The site on this cold shock CspA family protein from Nocardia puris poses a mixed chemical problem. Its strands carry aromatic and aliphatic side chains among charged ones, with largely polar loops alongside. A binder has to cover the greasy patches without leaving buried charges or backbone groups short of partners.

Target sequence: MQAEHTLTPDTEERCGVVVWFNAETGWGIVEDGDLRAIVRRDGLDLTRLRRGTTLQTGQRIAFRVRLRGSDFEAHAVADPDRRQSE

Starting binder, a nanobody (VHH): QVQLVESGGGLVRPGGSLRLSCAASGSTSSIDSMGWYRQAPGKQRELVARILGSGLAGYADSVKGRFTISRDNAKNAVYLQMNSLKPEDTAVYYCNAKELTPDMIEYWGQGTQVTVSS

Here is the predicted structure of the unmutated complex.
Amino acid sequence: MQAEHTLTPDTEERCGVVVWFNAETGWGIVEDGDLRAIVRRDGLDLTRLRRGTTLQTGQRIAFRVRLRGSDFEAHAVADPDRRQSE
Amino acid sequence: QVQLVESGGGLVRPGGSLRLSCAASGSTSSIDSMGWYRQAPGKQRELVARILGSGLAGYADSVKGRFTISRDNAKNAVYLQMNSLKPEDTAVYYCNAKELTPDMIEYWGQGTQVTVSS
Repeated sequence: MQAEHTLTPDTEERCGVVVWFNAETGWGIVEDGDLRAIVRRDGLDLTRLRRGTTLQTGQRIAFRVRLRGSDFEAHAVADPDRRQSE
Repeated sequence: QVQLVESGGGLVRPGGSLRLSCAASGSTSSIDSMGWYRQAPGKQRELVARILGSGLAGYADSVKGRFTISRDNAKNAVYLQMNSLKPEDTAVYYCNAKELTPDMIEYWGQGTQVTVSS
């Protein structure tokens, strides 16, 4: 079932990379090809990330995208080998 | 540096349609998303729709099902098809573009007036 707390219809999981993440402010940018989205600490799936609450530049990730407020944001962010099945 | 130019606004009766256009020029390869906002007199500017280069789009609840945002990446243009217009849609509509850098750069057009009245 789609996550219904956002305006975006896109719920498919994608694979991409972290462009940057600032651990002090708790946000950064991720990308998949030409798609870029904001990532915030609350979008991280801590049960599926080996580094906990931070991301590194160039880190490969799996994620979904939603429109939150006026910006597209990544959520359900996980290591690619720990992606949620389904 | 990016410049945005809107067109297509005007006066229309309730139930009518309009198509807004926004052309982007300048350093457009850095734009990550484009969108439309609107502002009625005495109200805060609000998001109407936003679209990614991939074509993924999102809408405000008040326009969902009536408005469609689309993008022509080759022309660096974004469009807003507005159907079933209501008096409540009367506003100045602004094109917006965002670059997702650490500075979070936004660009705005000058706006185009849409008036829905009998």

Numbering runs sequentially along each chain and follows no antibody scheme. Every structure and binding effect described here is a computed prediction, with no measurement behind it.

At the start, the binder's CDR2 residues R50, L52 and L56 gather around target F72, and D32 in CDR1 rests on target R36. In CDR3, K98 forms a salt bridge with target D71, L100 lies across target I29, R36 and A37, and P102 and M104 meet target W20 and W27, respectively. A script chooses the replacements, always making them in the best design so far.

## Design 1: S33F

Binder S33, in CDR1, has no lasting contact with the target. With phenylalanine there, the design comes out ahead in the prediction. The ring lies against target D71 and F72, and binder L100 now reaches target I38, although binder K98 loses its hydrogen bond to target S70. The larger side chain probably fills space that serine leaves empty. S33F is carried forward.

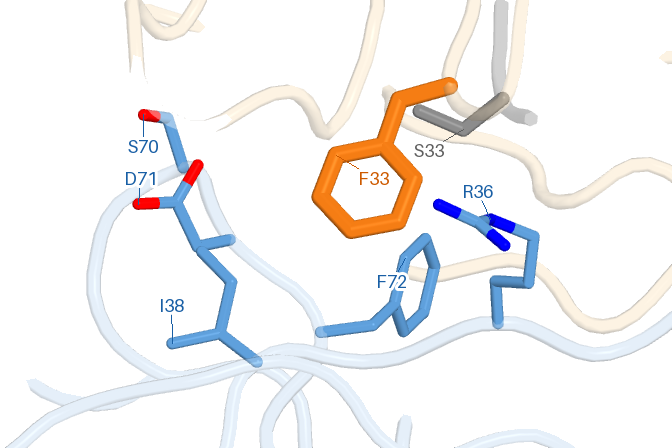
S33F near target R36, I38, S70, D71 and F72, with the old side chain in gray, the new one in orange and target residues in blue. Each close-up shows one of several predicted models, with close polar atoms joined by dashes; the discussion ignores those that don't recur across predictions.

## Design 2: P102R

Arginine replaces the CDR3 proline that rests on target W20. The prediction is essentially unchanged. Arginine also lies against W20, while target R36 loses a salt bridge to binder D32 and a backbone hydrogen bond with binder L100. Either side chain seems able to cover the tryptophan, and proline stays.

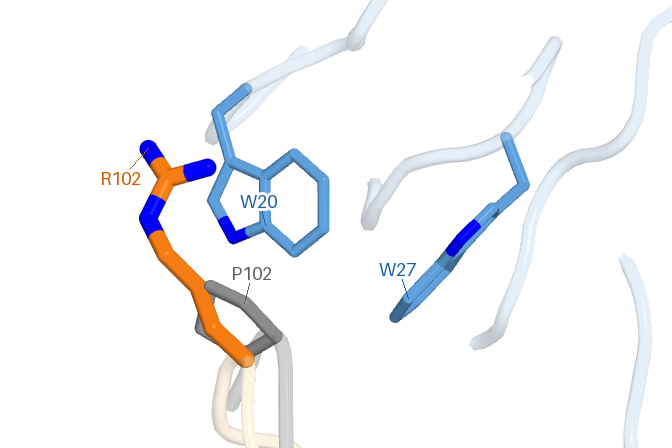
P102R with target W20 and W27.

## Design 3: L52N

Binder L52, in CDR2, touches target L35 and F72. Asparagine in its place leaves the design about level by the score. N52 keeps only the F72 contact, and binder F33, R50 and S54 gain packing on target I38, S70 and D34, respectively. Target R36, however, loses its contacts with binder D32 and its backbone hydrogen bond with binder L100. Gains and losses may cancel, and the replacement is not kept.

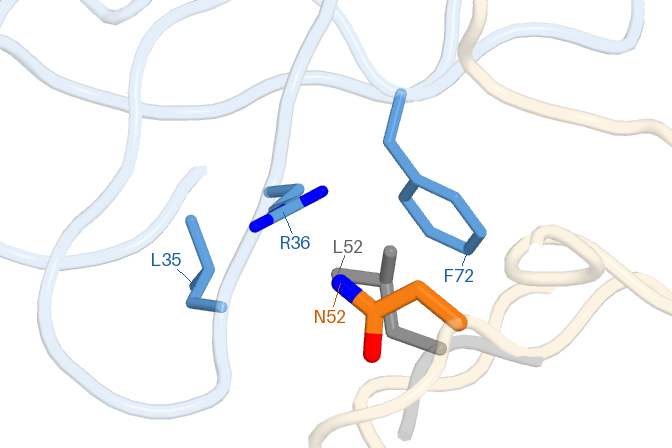
L52N beside target L35, R36 and F72.

## Design 4: D32N, A57G, Y59F

Binder D32 forms a salt bridge with target R36. In CDR2, A57 grazes target L7, T8 and F72, and Y59 grazes target H5, T6, L7 and L67. Together the replacements are predicted to destabilize the complex greatly. N32 still touches R36 but lacks the charge to pair with it, and G57 and F59 remain marginal. Binder R50 trades packing on target L67 for a salt bridge with target D71, and binder L100 loses its backbone hydrogen bond. Glycine may loosen CDR2, but the effects cannot be separated.

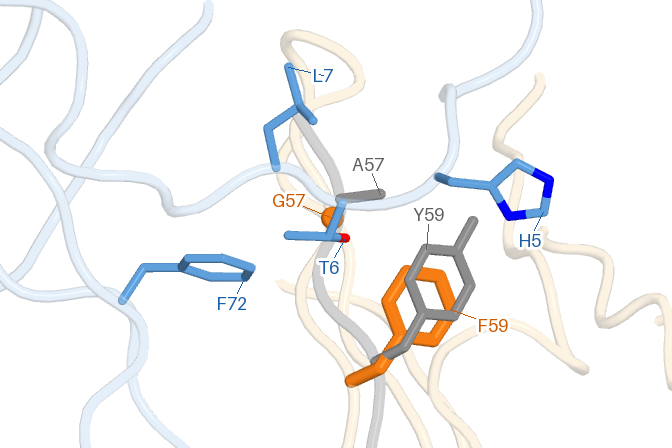
Y59F and A57G with target H5, T6, L7 and F72.

## Design 5: D32W, L52R, A57V

Larger residues replace binder D32, which pairs with target R36, binder L52, which covers target L35 and F72, and the lightly engaged binder A57. The design is far inferior by the score. The binder has no reliable placement, so new contacts cannot be read. Crowding is plausible, as is the cost of a charge against a hydrophobic patch, but no single replacement can be blamed.

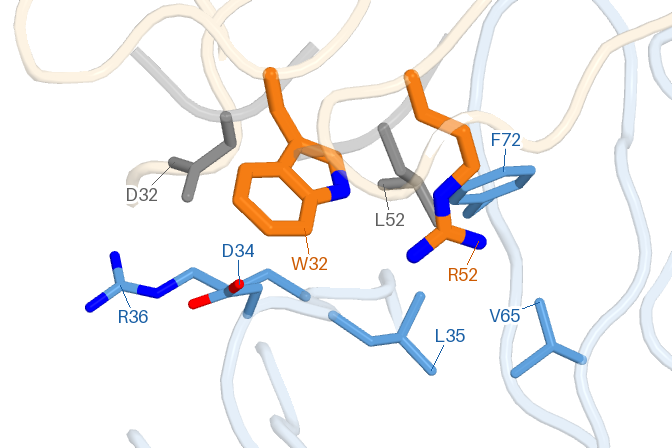
L52R and D32W with target D34, L35, R36, V65 and F72.

## Design 6: F33M, A57W, P102Y

Binder F33 lies on target D71 and F72, binder A57 sits at the margin, and binder P102 covers target W20. This combination falls far behind in the prediction. M33 keeps the same partners, W57 only brushes target T8, P9 and F72, and Y102 only brushes target W20, N22 and W27. Binder L100 again loses its backbone hydrogen bond. Looser coverage of W20 and the missing ring at binder position 33 could both contribute.

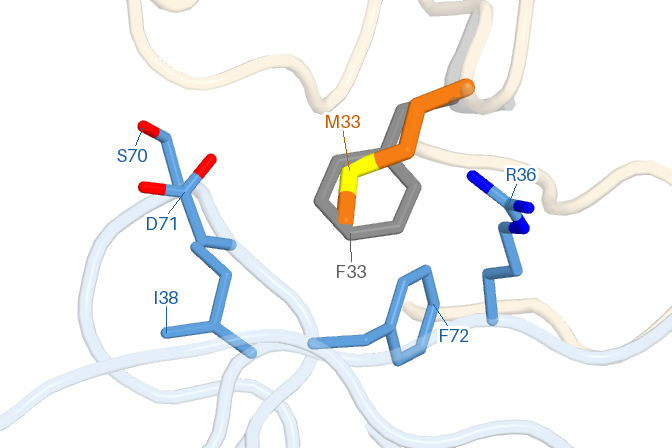
F33M among target R36, I38, S70, D71 and F72.

## Design 7: R50W

Binder R50, in CDR2, lies along target L67 and F72 and hydrogen-bonds to the backbone of target S70. Tryptophan is predicted to destabilize the complex severely, and no dependable arrangement emerges. A rigid indole probably cannot reproduce arginine's combination of a slender stem for packing and a polar tip that reaches the backbone.

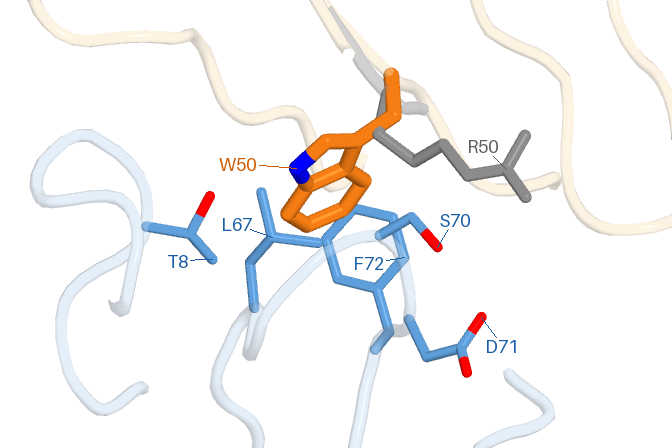
R50W, overlaid on the earlier design's pose, with target T8, L67, S70, D71 and F72.

## Design 8: D32Y

Tyrosine alone replaces the CDR1 aspartate paired with target R36. The result comes out far behind in the prediction, with the binder's position uncertain. The replacement removes a charge and adds a bulky ring, and this design alone cannot show which matters more.

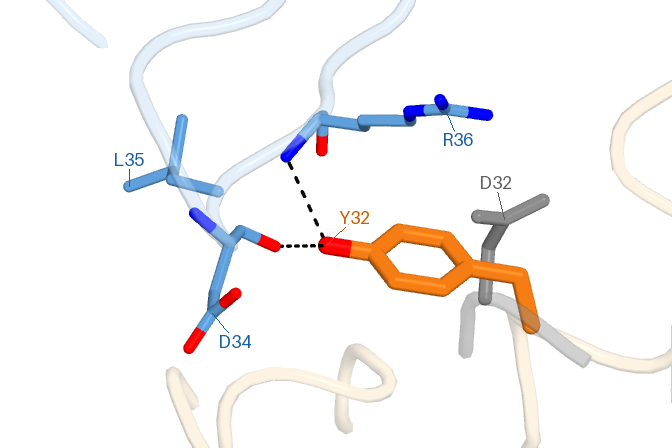
D32Y next to target D34, L35 and R36.

## Design 9: Y59M

Binder Y59 makes only glancing contact with target H5, T6, L7 and L67. By the score, methionine is about equivalent. It has no persistent target contact, and binder L56 loses touch with target T11. The tyrosine apparently contributes little, but with nothing gained it stays.

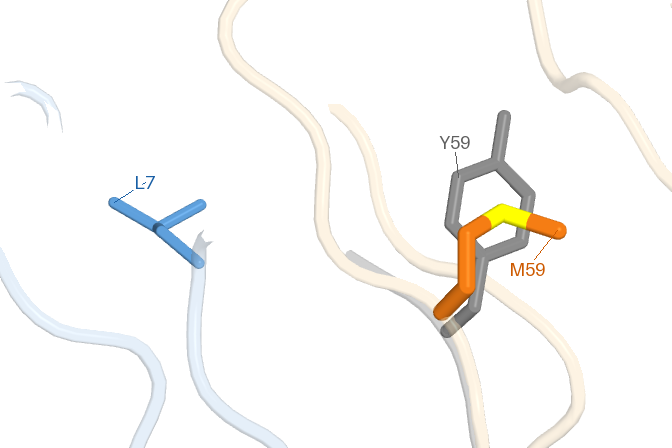
Y59M with target L7.

## Design 10: D32F

Binder D32, the salt-bridge partner of target R36, becomes phenylalanine. The design is inferior by the score. The ring rests on R36 without pairing with its charge, binder F33 gains target I38, and binder L100 loses target A37. Taken with the larger setback from tyrosine, this suggests that aromatic side chains suit the position poorly.

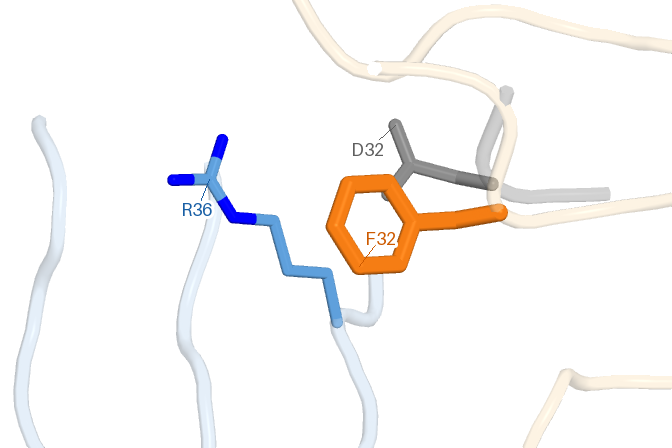
D32F beside target R36.

## Design 11: L52W, L100M, P102I

Binder L52 covers target L35 and F72, and binder P102 covers target W20. Binder L100 contacts target I29, R36, A37 and I38, with a backbone hydrogen bond to R36. Replacing all three is predicted to destabilize the complex sharply. The modelled placement is too uncertain to give contacts. Tryptophan may overfill the space near F72, though either CDR3 replacement could also be responsible.

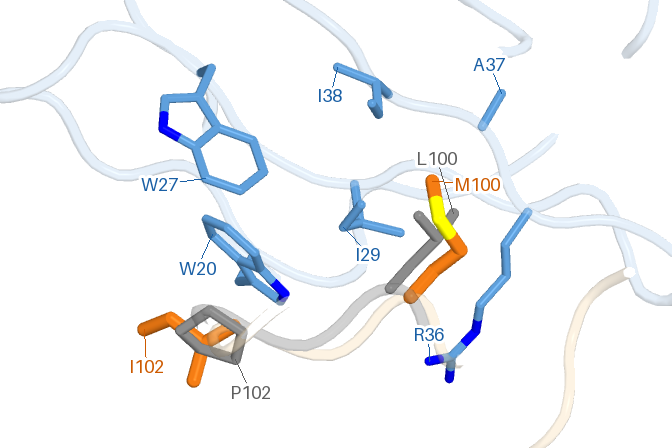
L100M and P102I with target W20, W27, I29, R36, A37 and I38.

## Design 12: G58T

Binder G58, in CDR2, skims target L7, T8, L67 and F72. Threonine puts the design far behind in the prediction and leaves no trustworthy model of the complex. There may be no room for a branched side chain, or the backbone may need a conformation that glycine adopts more easily. Light contact evidently does not make a position free to vary.

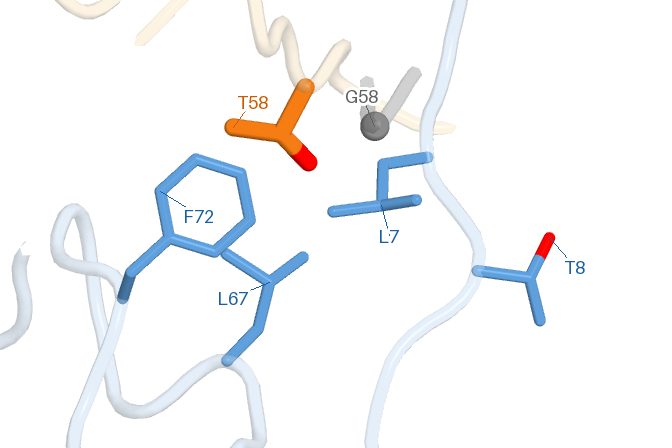
G58T among target L7, T8, L67 and F72.

## Design 13: D32A, L100V, P102R

The best design so far still carries only S33F. Its D32 pairs with target R36, its L100 spans target I29 and R36 through I38, and its P102 rests on target W20. The three replacements together are predicted to stabilize the complex.

A32 touches R36 without a salt bridge, and R102 lies on W20. V100 keeps I29, R36 and the backbone hydrogen bond but gives up A37 and I38, while binder F33 picks up target I38. Smaller side chains around R36 may let the loops settle better, although no replacement can take the credit alone. The salt bridge is dispensable here, which points to bulk as a likely problem with aromatics at binder position 32. All three are carried forward.

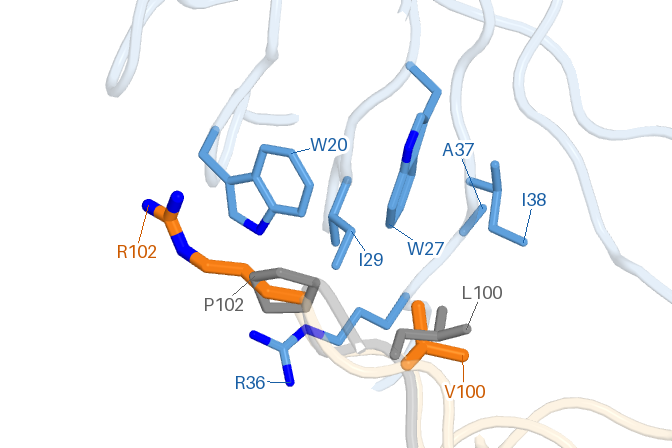
L100V and P102R with target W20, W27, I29, R36, A37 and I38.

## Design 14: F33L

Binder F33 now contacts target I38, D71 and F72. Leucine is far inferior by the score and retains only F72. Hydrophobic character alone seems insufficient: the reach and flat face of the ring probably let it span these residues.

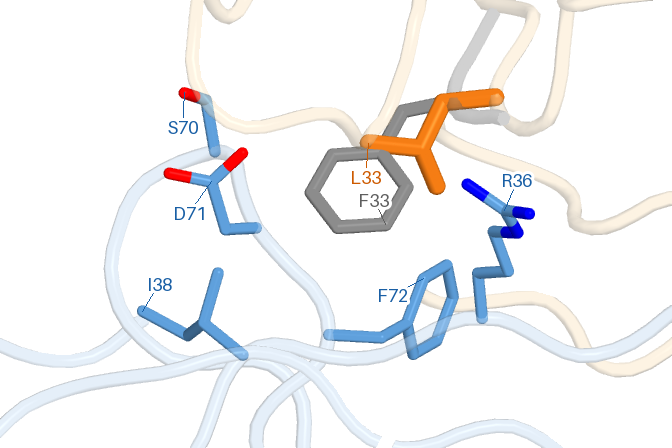
F33L among target R36, I38, S70, D71 and F72.

## Design 15: A57I

In the best design so far, A57 lightly touches target P9 and F72. With isoleucine the design comes out behind in the prediction. Only a faint contact with F72 remains, a change too small to explain the result well. Alanine stays.

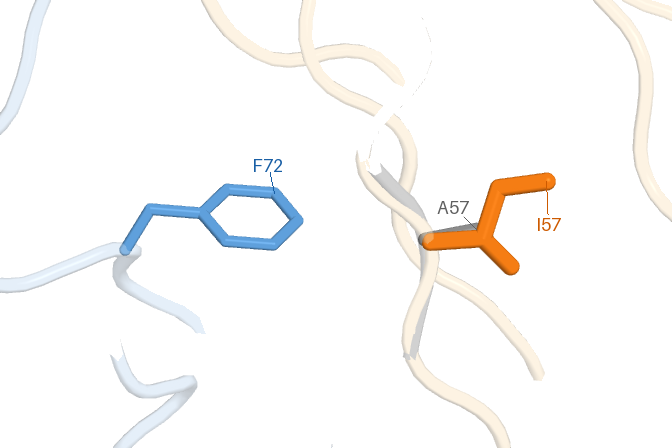
A57I near target F72.

## Design 16: L56D

Binder L56, in CDR2, sits against target T11, V65 and F72. Aspartate is predicted to destabilize the complex heavily, and the binder cannot be placed with confidence. The likely cost is stripping water from a carboxylate to set it against a mostly nonpolar patch.

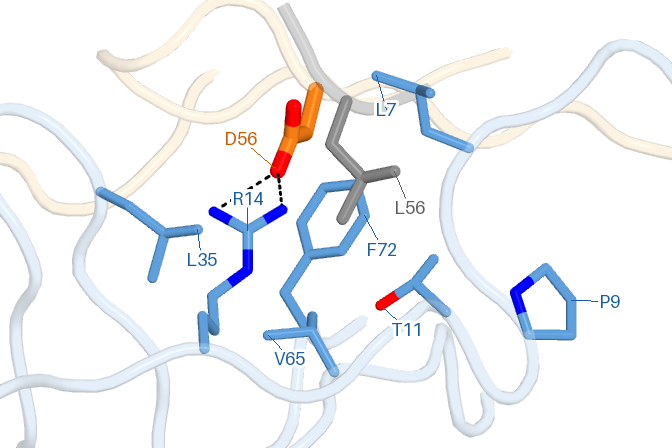
L56D with target L7, P9, T11, R14, L35, V65 and F72.

## Design 17: L52N

Binder L52 still covers target L35 and F72, and asparagine now enters a binder carrying A32, V100 and R102. This time the design is superior by the score. N52 keeps both contacts and adds a hydrogen bond to the backbone of target R36, while binder S54 and target D34 form a hydrogen bond between their backbones. The amide seems to satisfy the target's backbone without sacrificing packing. Neither bond appears in design 3, so the intervening replacements may be what permits this geometry. L52N is carried forward.

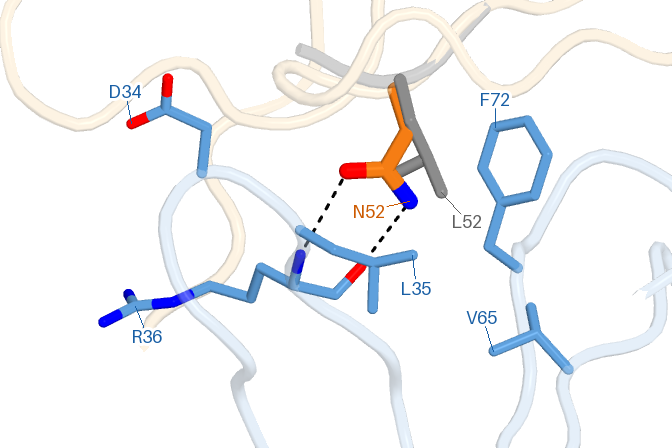
L52N with target D34, L35, R36, V65 and F72.

## Design 18: R50W

In the updated binder, R50 lies against target L67, S70 and F72 and still hydrogen-bonds to the S70 backbone. Tryptophan again comes out far behind in the prediction, with no reliable placement. The same result in two backgrounds supports the inference that arginine's shape and polar tip both suit this spot, and R50 stays.

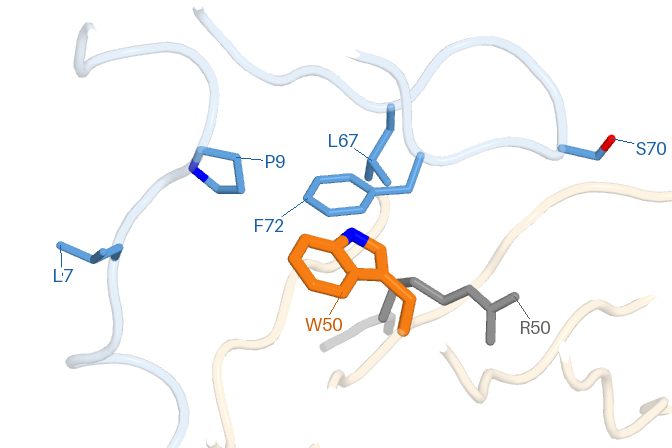
R50W with target L7, P9, L67, S70 and F72.

## The resulting binder

The overall best is design 17, which carries D32A, S33F, L52N, L100V and P102R. It comes out far ahead of the starting nanobody in the prediction, and its interface is modelled with confidence.

Final sequence: QVQLVESGGGLVRPGGSLRLSCAASGSTSSIAFMGWYRQAPGKQRELVARINGSGLAGYADSVKGRFTISRDNAKNAVYLQMNSLKPEDTAVYYCNAKEVTRDMIEYWGQGTQVTVSS

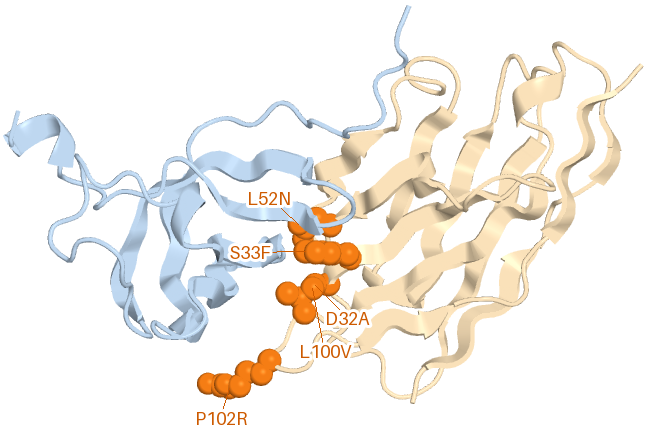
The whole final complex, with the target in pale blue, the binder in pale orange and side chains that differ from the start as orange spheres.

## What this target wants

The predictions favor a binder that surrounds target F72 while hydrogen-bonding to the nearby backbone. On the binder, that means phenylalanine at 33, arginine at 50 to reach the backbone of target S70, and a nonpolar side chain such as leucine at 56 against target V65. Asparagine at 52 adds a bond to the backbone of target R36, but is favored only in the design that also has A32, V100 and R102, a set that succeeds as a group.

In CDR3, V100 packs against target I29 and keeps a backbone hydrogen bond to target R36, and either proline or arginine at 102 can cover target W20. The final model also pairs binder K98 with target D71, sets binder M104 on target W27 and I38, and brings the binder's framework Y37 and L47 to target S70, though none of these positions is varied.

The predictions disfavor aromatic bulk at binder position 32, leucine at 33, tryptophan at 50 and a negative charge at 56. They also favor leaving binder A57 and G58 small, since branched replacements there fall behind even though the original residues scarcely meet the target.